Interviewer: How does a nanobody grip a largely helical surface where acidic and basic side chains sit among hydrophobic ones? The target is AseR, a bacterial HTH-type transcriptional repressor.

Target sequence: MAHITFTETVTIHQALSDPLRILIMRLLMERELCVCELVRALEEPQYKVSRHLAVLKNAGLVRDWREGTWMHYELAPTLPETWMAALRALMAVWDTQTEIQATLWRLHQRADRKPGEAVGCCKE

Starting nanobody: QVQLQESGGGLVQAGGSLRLSCAVSGITVSDVSTYWYRQAPGKQRELVAIINSNGFTQYADSAKGRFTISRDNTKNTVYLQMDNLKPEDTAVYYCNANNLNNEYWGQGTQVTVSS

Designer: It has to balance burial against polar pairing. All structures and outcomes here come from computation, not measurement. Numbering runs sequentially along each chain, not by an antibody scheme. Edits are always to the nanobody, and each design is compared with the best so far, the template.

Interviewer: Take Tyr59→Thr/Asn98→His. Tyr59 in CDR2 grazes target Trp105, and Asn98 in CDR3 hydrogen-bonds to target Glu30. What happens to predicted binding?

Designer: It likely stays put, so the starting template remains. Thr59 is just as peripheral, and His98 trades the hydrogen bond for packing on target Arg31 and His108, perhaps an even exchange.

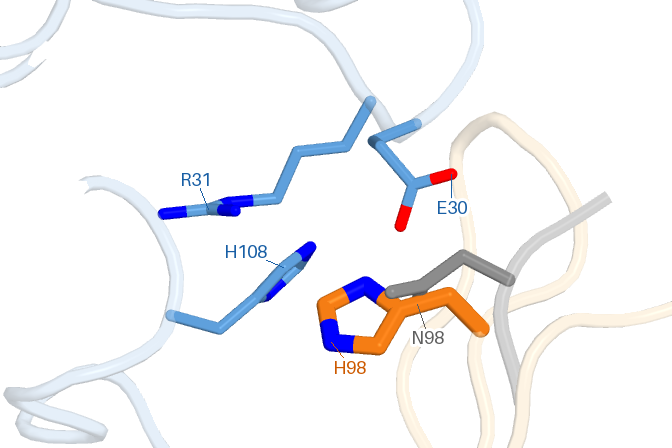
Asn98→His near target Glu30, Arg31 and His108, with the old side chain gray, the new one orange and target residues blue. Here and below, any dashes link polar atoms that lie close in one sampled model; the description keeps to bonds found in a majority of the models.

Interviewer: In Phe56→Leu/Leu100→Glu, CDR2's Phe56 lies against target Asp95 and Thr96. CDR3's Leu100 contacts target Met29 and Met84, with a backbone hydrogen bond to Met29. Is weaker binding predicted?

Designer: No, comparable binding is predicted, and the template stands. Leu56 keeps only the Asp95 contact, while Glu100 forms a salt bridge with target Arg88 that may offset the lost packing.

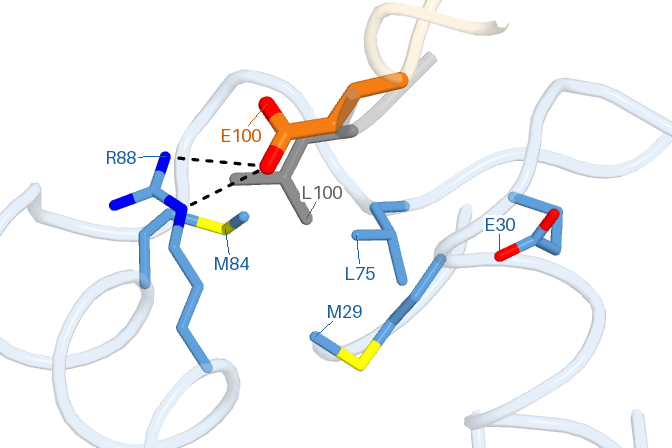
Leu100→Glu near target Met29, Met84 and Arg88.

Interviewer: CDR2's Gln58 hydrogen-bonds to the backbone of target Gln101 and rests on target Trp105. Does Gln58→Val enhance modelled binding?

Designer: No, predicted binding is diminished. No reliable pose emerges, so I can only suggest that short, branched valine lacks glutamine's reach.

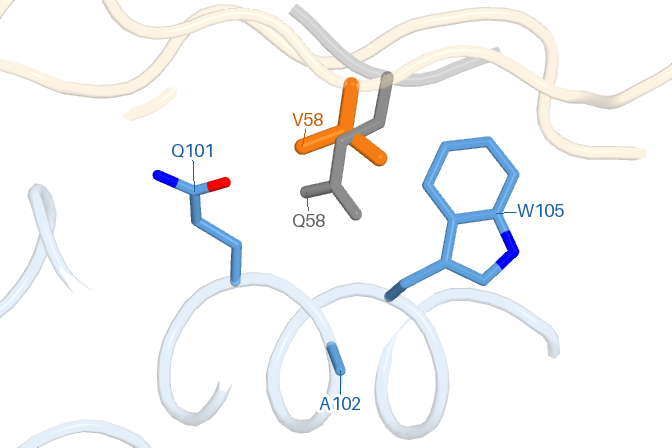
Gln58→Val near target Gln101 and Trp105.

Interviewer: Gln58→Thr/Asn98→Gly alters that same glutamine and the asparagine bonded to target Glu30. Is the prediction a stronger binder, a weaker binder, or no change?

Designer: A much weaker binder in the prediction, again without a trustworthy pose. Threonine may be too short as well, but glycine could share the blame.

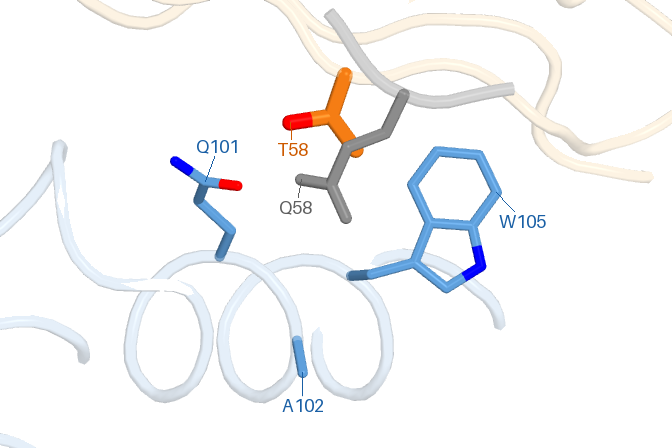
Gln58→Thr near target Gln101 and Trp105.

Interviewer: CDR2's Asn52 hydrogen-bonds to the backbone of target Asp95, and CDR3's Asn101 touches target Glu74. How does Asn52→Arg/Asn101→Glu fare?

Designer: It is predicted to fare far worse, with no dependable pose. Arginine may crowd its site, or glutamate may repel Glu74.

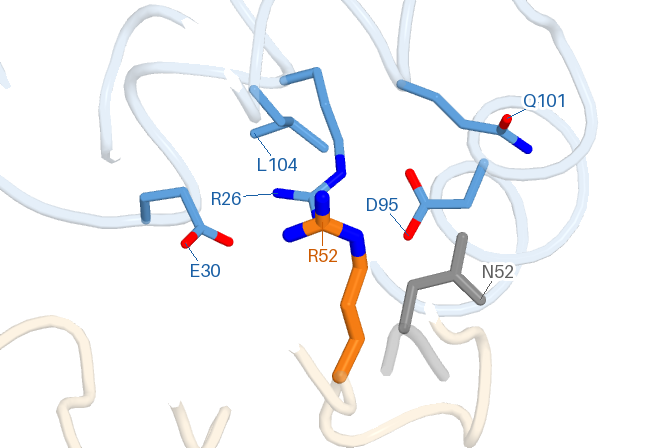
Asn52→Arg near target Arg26, Asp95 and Leu104.

Interviewer: Next is Tyr35→Phe/Ile50→Phe. CDR1's Tyr35 hydrogen-bonds to target Glu30 and His108, and CDR2's Ile50 leans on target Trp105. Is the effect on computed affinity positive, negative or null?

Designer: Positive, as modelled, and both edits enter the template. Phe35 loses its hydrogen bonds but still lies against His108, and nanobody Ser33 picks up Glu30. Phe50 spans target Trp105 and His108. Broader aromatic packing may help, though neither edit is isolated.

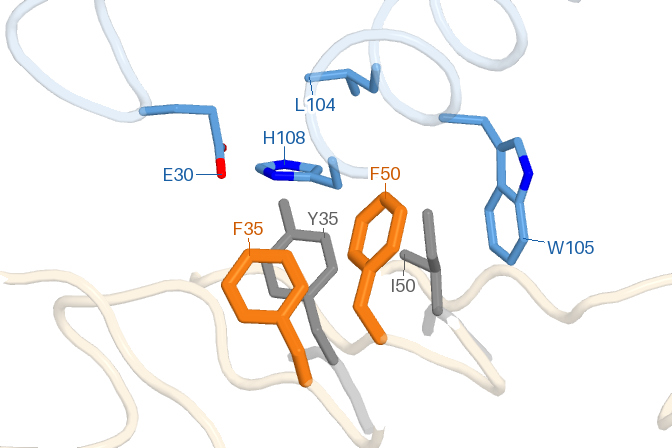
Tyr35→Phe/Ile50→Phe near target Glu30, Trp105 and His108.

Interviewer: CDR2's Ser53 now brushes target Met91, and Asn101 has no steady partner. What happens with Ser53→Tyr/Asn101→Asp?

Designer: Predicted binding goes down. Tyr53 gains packing on target Arg88 and Met91, and Asp101 finds no lasting contact. These contacts don't explain the decline.

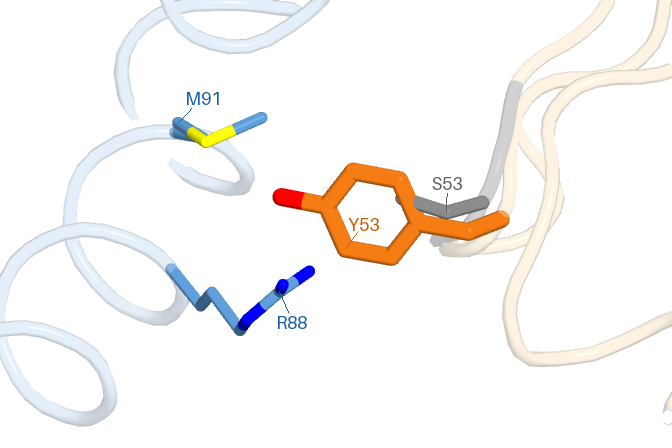
Ser53→Tyr near target Arg88 and Met91.

Interviewer: Asn52→Leu/Asn101→Gly replaces an asparagine bonded to target Asp95 and that unpartnered one. Is this design predicted to bind less well than the template?

Designer: No, better binding is expected, and this becomes the template. Leu52 packs on target Asp95 and Leu104, which Phe50 now reaches too. Gly101 makes a backbone hydrogen bond with target Met29. Hydrophobic burial and a more accommodating loop could both contribute.

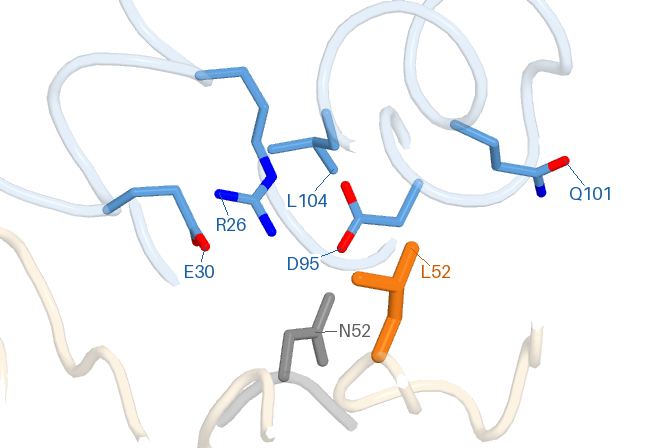
Asn52→Leu near target Asp95 and Leu104.

Interviewer: Phe50 covers target Leu104 and Trp105, while Leu100 contacts target Met84 and Arg88. Is predicted binding enhanced by Phe50→Val/Leu100→Val?

Designer: No, it is computed to diminish. Val50 loses Leu104. Val100 keeps the backbone bond to target Met29 but packs on target Leu75 instead, and two nanobody hydrogen bonds to Arg88 disappear. The smaller side chains probably fill the interface less well.

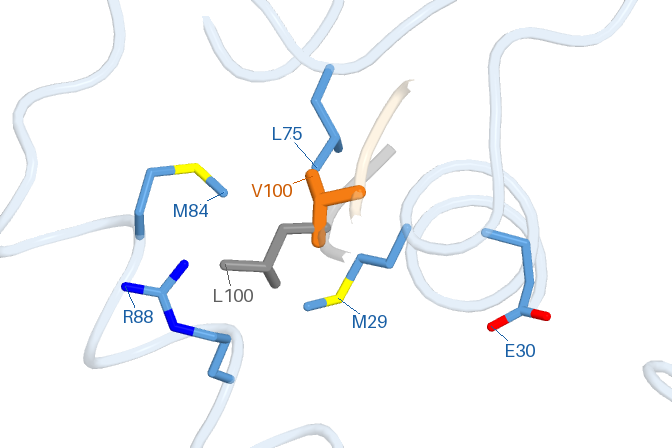
Leu100→Val near target Leu75, Met84 and Arg88.

Interviewer: Consider Phe35→Tyr/Leu52→Ile/Asn54→Val. Phe35 contacts target His108, Leu52 target Asp95 and Leu104, and CDR2's Asn54 bonds to the Asp95 backbone. Is modelled binding stronger, weaker or unchanged?

Designer: No predicted change, so the template stays. Tyr35 regains its hydrogen bonds to target Glu30 and His108, Ile52 matches leucine's contacts, and Val54 swaps its bond for packing on target Ala92 and Asp95. Gains and losses may cancel.

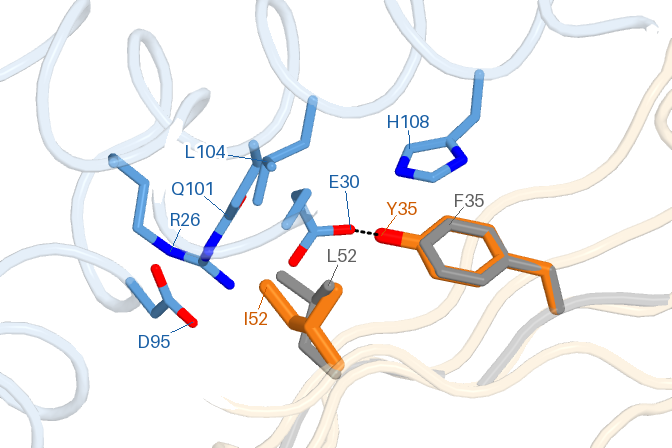
Leu52→Ile and Phe35→Tyr near target Glu30, Asp95, Leu104 and His108.

Interviewer: Asn98 now simply rests against target Glu30. How does Asn98→Ser fare?

Designer: About equally in the prediction, and it is not adopted. Ser98 adds a hydrogen bond to the Glu30 backbone, apparently too little to matter alone.

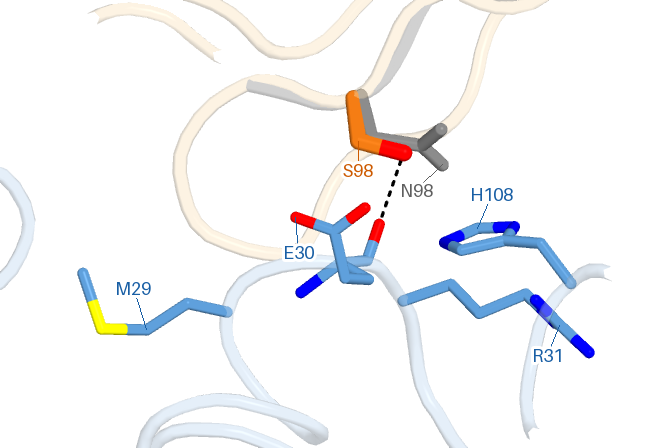
Asn98→Ser near target Glu30 and Arg31.

Interviewer: CDR3's Asn99 hydrogen-bonds to target Arg88, and Gly101 to the backbone of target Met29. What is the effect of Asn99→Met/Gly101→Glu on computed affinity?

Designer: Negative, by prediction. Both bonds vanish, Met99 only skims target Glu30, and Glu101 lands near target Glu74. Repulsion plausibly compounds the lost bonds.

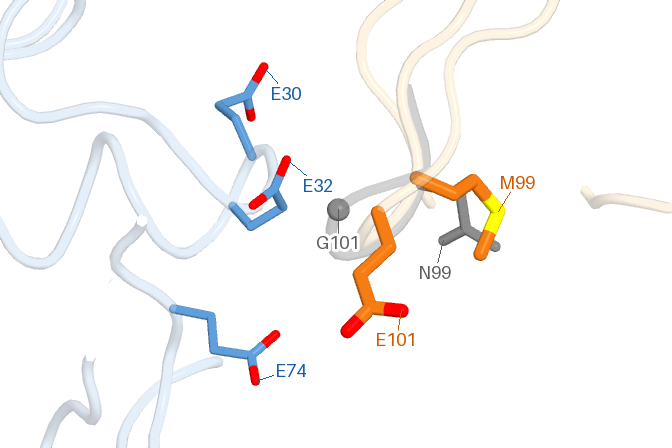
Gly101→Glu and Asn99→Met near target Glu30 and Glu74, with the old nanobody laid onto the new pose.

Interviewer: With Leu52 on target Asp95 and Leu104, and Ser53 just reaching target Met91 and Asp95, what happens in Leu52→Met/Ser53→Met?

Designer: Binding is expected to drop. Met52 adds target Gln101 and Met53 settles on Met91, but Ser33 loses target Glu30. Both designs enlarging residue 53 decline, so bulk may be unwelcome there, though each carries another edit.

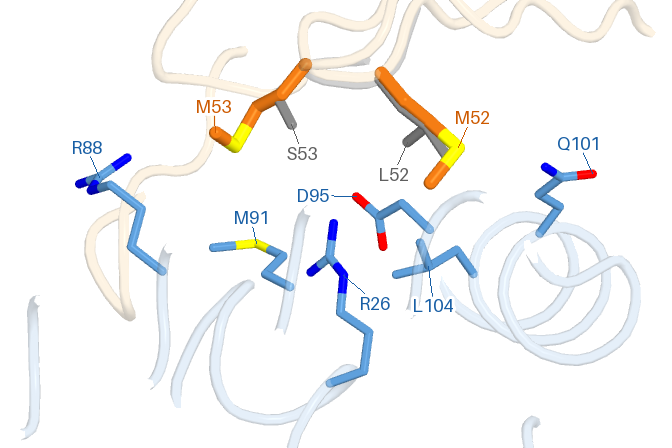
Leu52→Met/Ser53→Met near target Met91, Asp95, Gln101 and Leu104.

Interviewer: Now Ser33→Asp/Phe50→Tyr/Asn54→Tyr. CDR1's Ser33 bonds to target Glu30, Phe50 covers target Leu104 and Trp105, and Asn54 bonds to target Asp95's backbone. Is this design predicted to bind less well?

Designer: Yes, weaker binding is predicted, and the pose shifts. Asp33 faces Glu30, acid against acid, a likely penalty. Tyr50 trades Leu104 for target His108, while Tyr54 bonds to Asp95 and contacts target Met91 and Ala92.

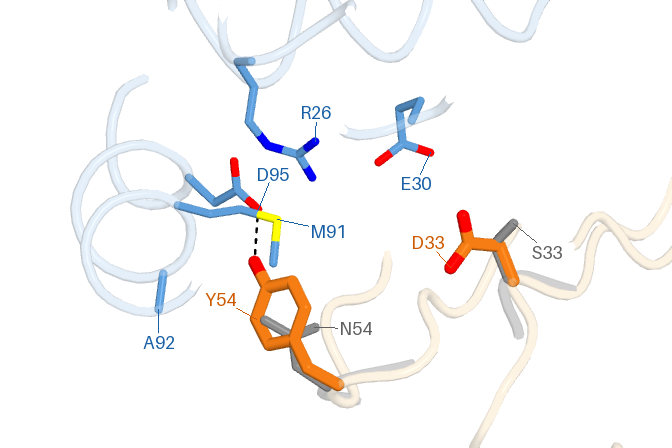
Asn54→Tyr and Ser33→Asp near target Glu30, Met91 and Asp95, with the old nanobody laid onto the new pose.

Interviewer: Phe35 packs against target His108. Does Phe35→Arg enhance modelled binding?

Designer: Yes, predicted binding is enhanced, and Arg35 joins the template. It keeps that packing, hydrogen-bonds to His108 and forms a salt bridge with target Glu30. Tyrosine can bond to both residues too, so arginine's positive charge is probably its advantage.

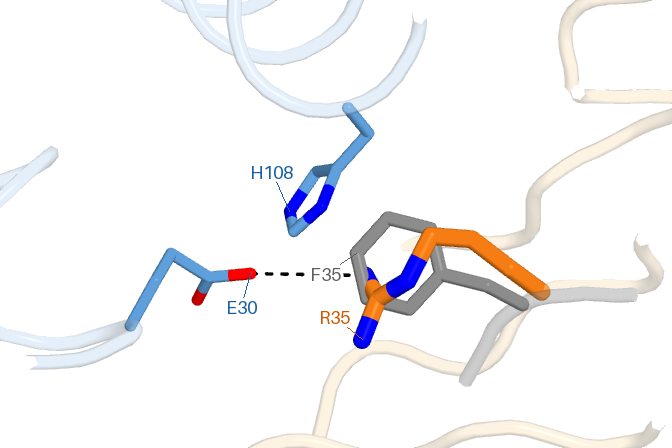
Phe35→Arg near target Glu30 and His108.

Interviewer: In Val32→Ile/Asn98→Ser/Glu103→Ser, CDR1's Val32 has no steady contact, Asn98 now bonds to target Glu30's backbone, and CDR3's Glu103 forms a salt bridge with target Arg31. Is computed binding stronger, weaker or unchanged?

Designer: A stronger binder is predicted, and all three edits carry forward. Ile32 remains unpartnered, Ser98 bonds to both the backbone and side chain of Glu30, and Ser103 merely packs on Arg31. That salt bridge seems dispensable. Serine at 98 made no clear difference alone earlier, so the credit is uncertain.

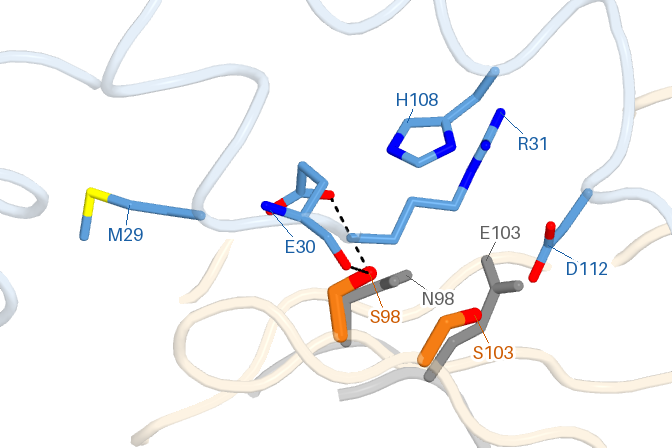
Asn98→Ser and Glu103→Ser near target Glu30 and Arg31.

Interviewer: Leu52 contacts target Asp95 and Leu104, Asn54 bonds to the Asp95 backbone, and Ser98 to target Glu30. How does Leu52→Asp/Asn54→His/Ser98→Ala fare?

Designer: Worse, according to the prediction. Asp52 gives up the packing and sits near Asp95, probably repelling it. Ala98 loses its hydrogen bonds, and His54 bonds to target Ala92's backbone instead.

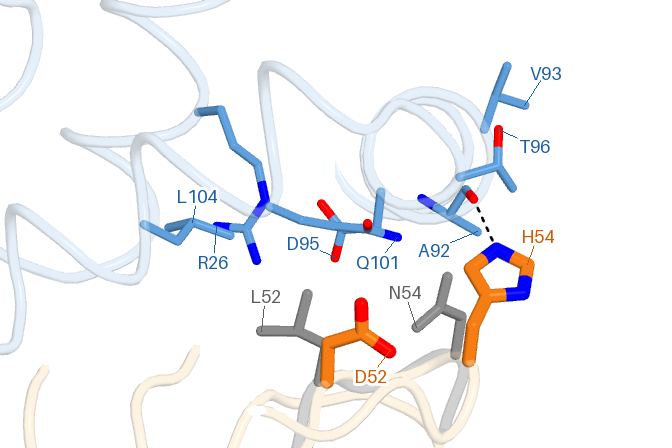
Asn54→His and Leu52→Asp near target Ala92, Asp95 and Leu104.

Interviewer: Arg35 links target Glu30 and His108, and Gly101 bonds to target Met29. Is the effect of Arg35→Gly/Gly101→Arg positive, negative or null?

Designer: Strongly negative for predicted affinity. Gly35 has no steady contact. Arg101 forms a salt bridge with target Glu74, but approaches target Arg63 and loses the Met29 bond. Emptying position 35 is probably costly, though both edits may hurt.

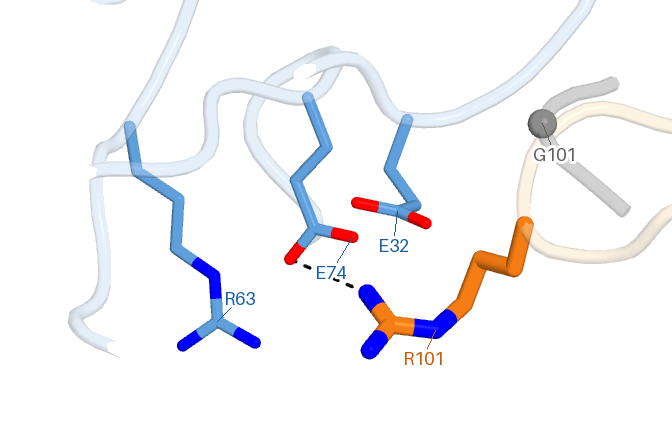
Gly101→Arg near target Arg63 and Glu74, with the old nanobody laid onto the new pose.

Interviewer: Which design comes out best overall?

Designer: The one carrying Val32→Ile/Tyr35→Arg/Ile50→Phe/Asn52→Leu/Asn98→Ser/Asn101→Gly/Glu103→Ser. It is predicted to bind far better than the start, with a confidently modelled interface.

Final nanobody: QVQLQESGGGLVQAGGSLRLSCAVSGITVSDISTRWYRQAPGKQRELVAFILSNGFTQYADSAKGRFTISRDNTKNTVYLQMDNLKPEDTAVYYCNASNLGNSYWGQGTQVTVSS

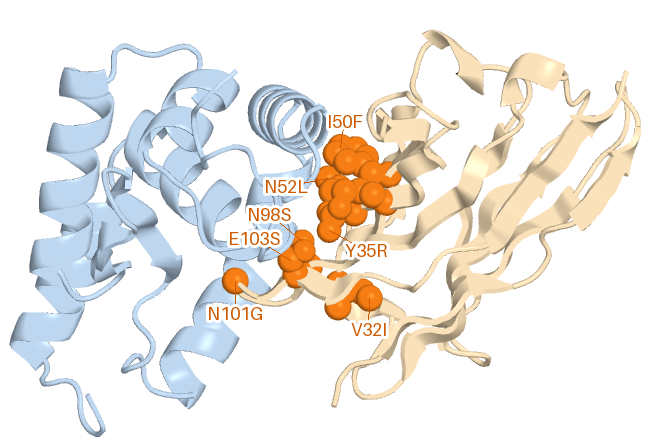
The final complex, with the target pale blue, the nanobody pale orange and side chains that differ from the start as orange spheres.

Interviewer: So what does this target want from a binder?

Designer: The predictions favor a polar network around target Glu30, with arginine at nanobody position 35, also engaging target His108, and small hydrogen-bond donors at 33 and 98. Arg35 has the clearest support, since it improves the design alone.

They also favor hydrophobic cover for target Leu104 and Trp105, from phenylalanine at 50, leucine or possibly isoleucine at 52, and framework Leu47. Gln58 is worth keeping beside target Trp105. In CDR3, Asn99 and Leu100 meet target Arg88, while the backbones of Leu100 and Gly101 hold target Met29.

They disfavor acids facing target Glu30, Glu74 or Asp95, short branched residues at 58, and perhaps bulk at 53 or charge at 101. Most of those warnings come from combined edits and remain tentative.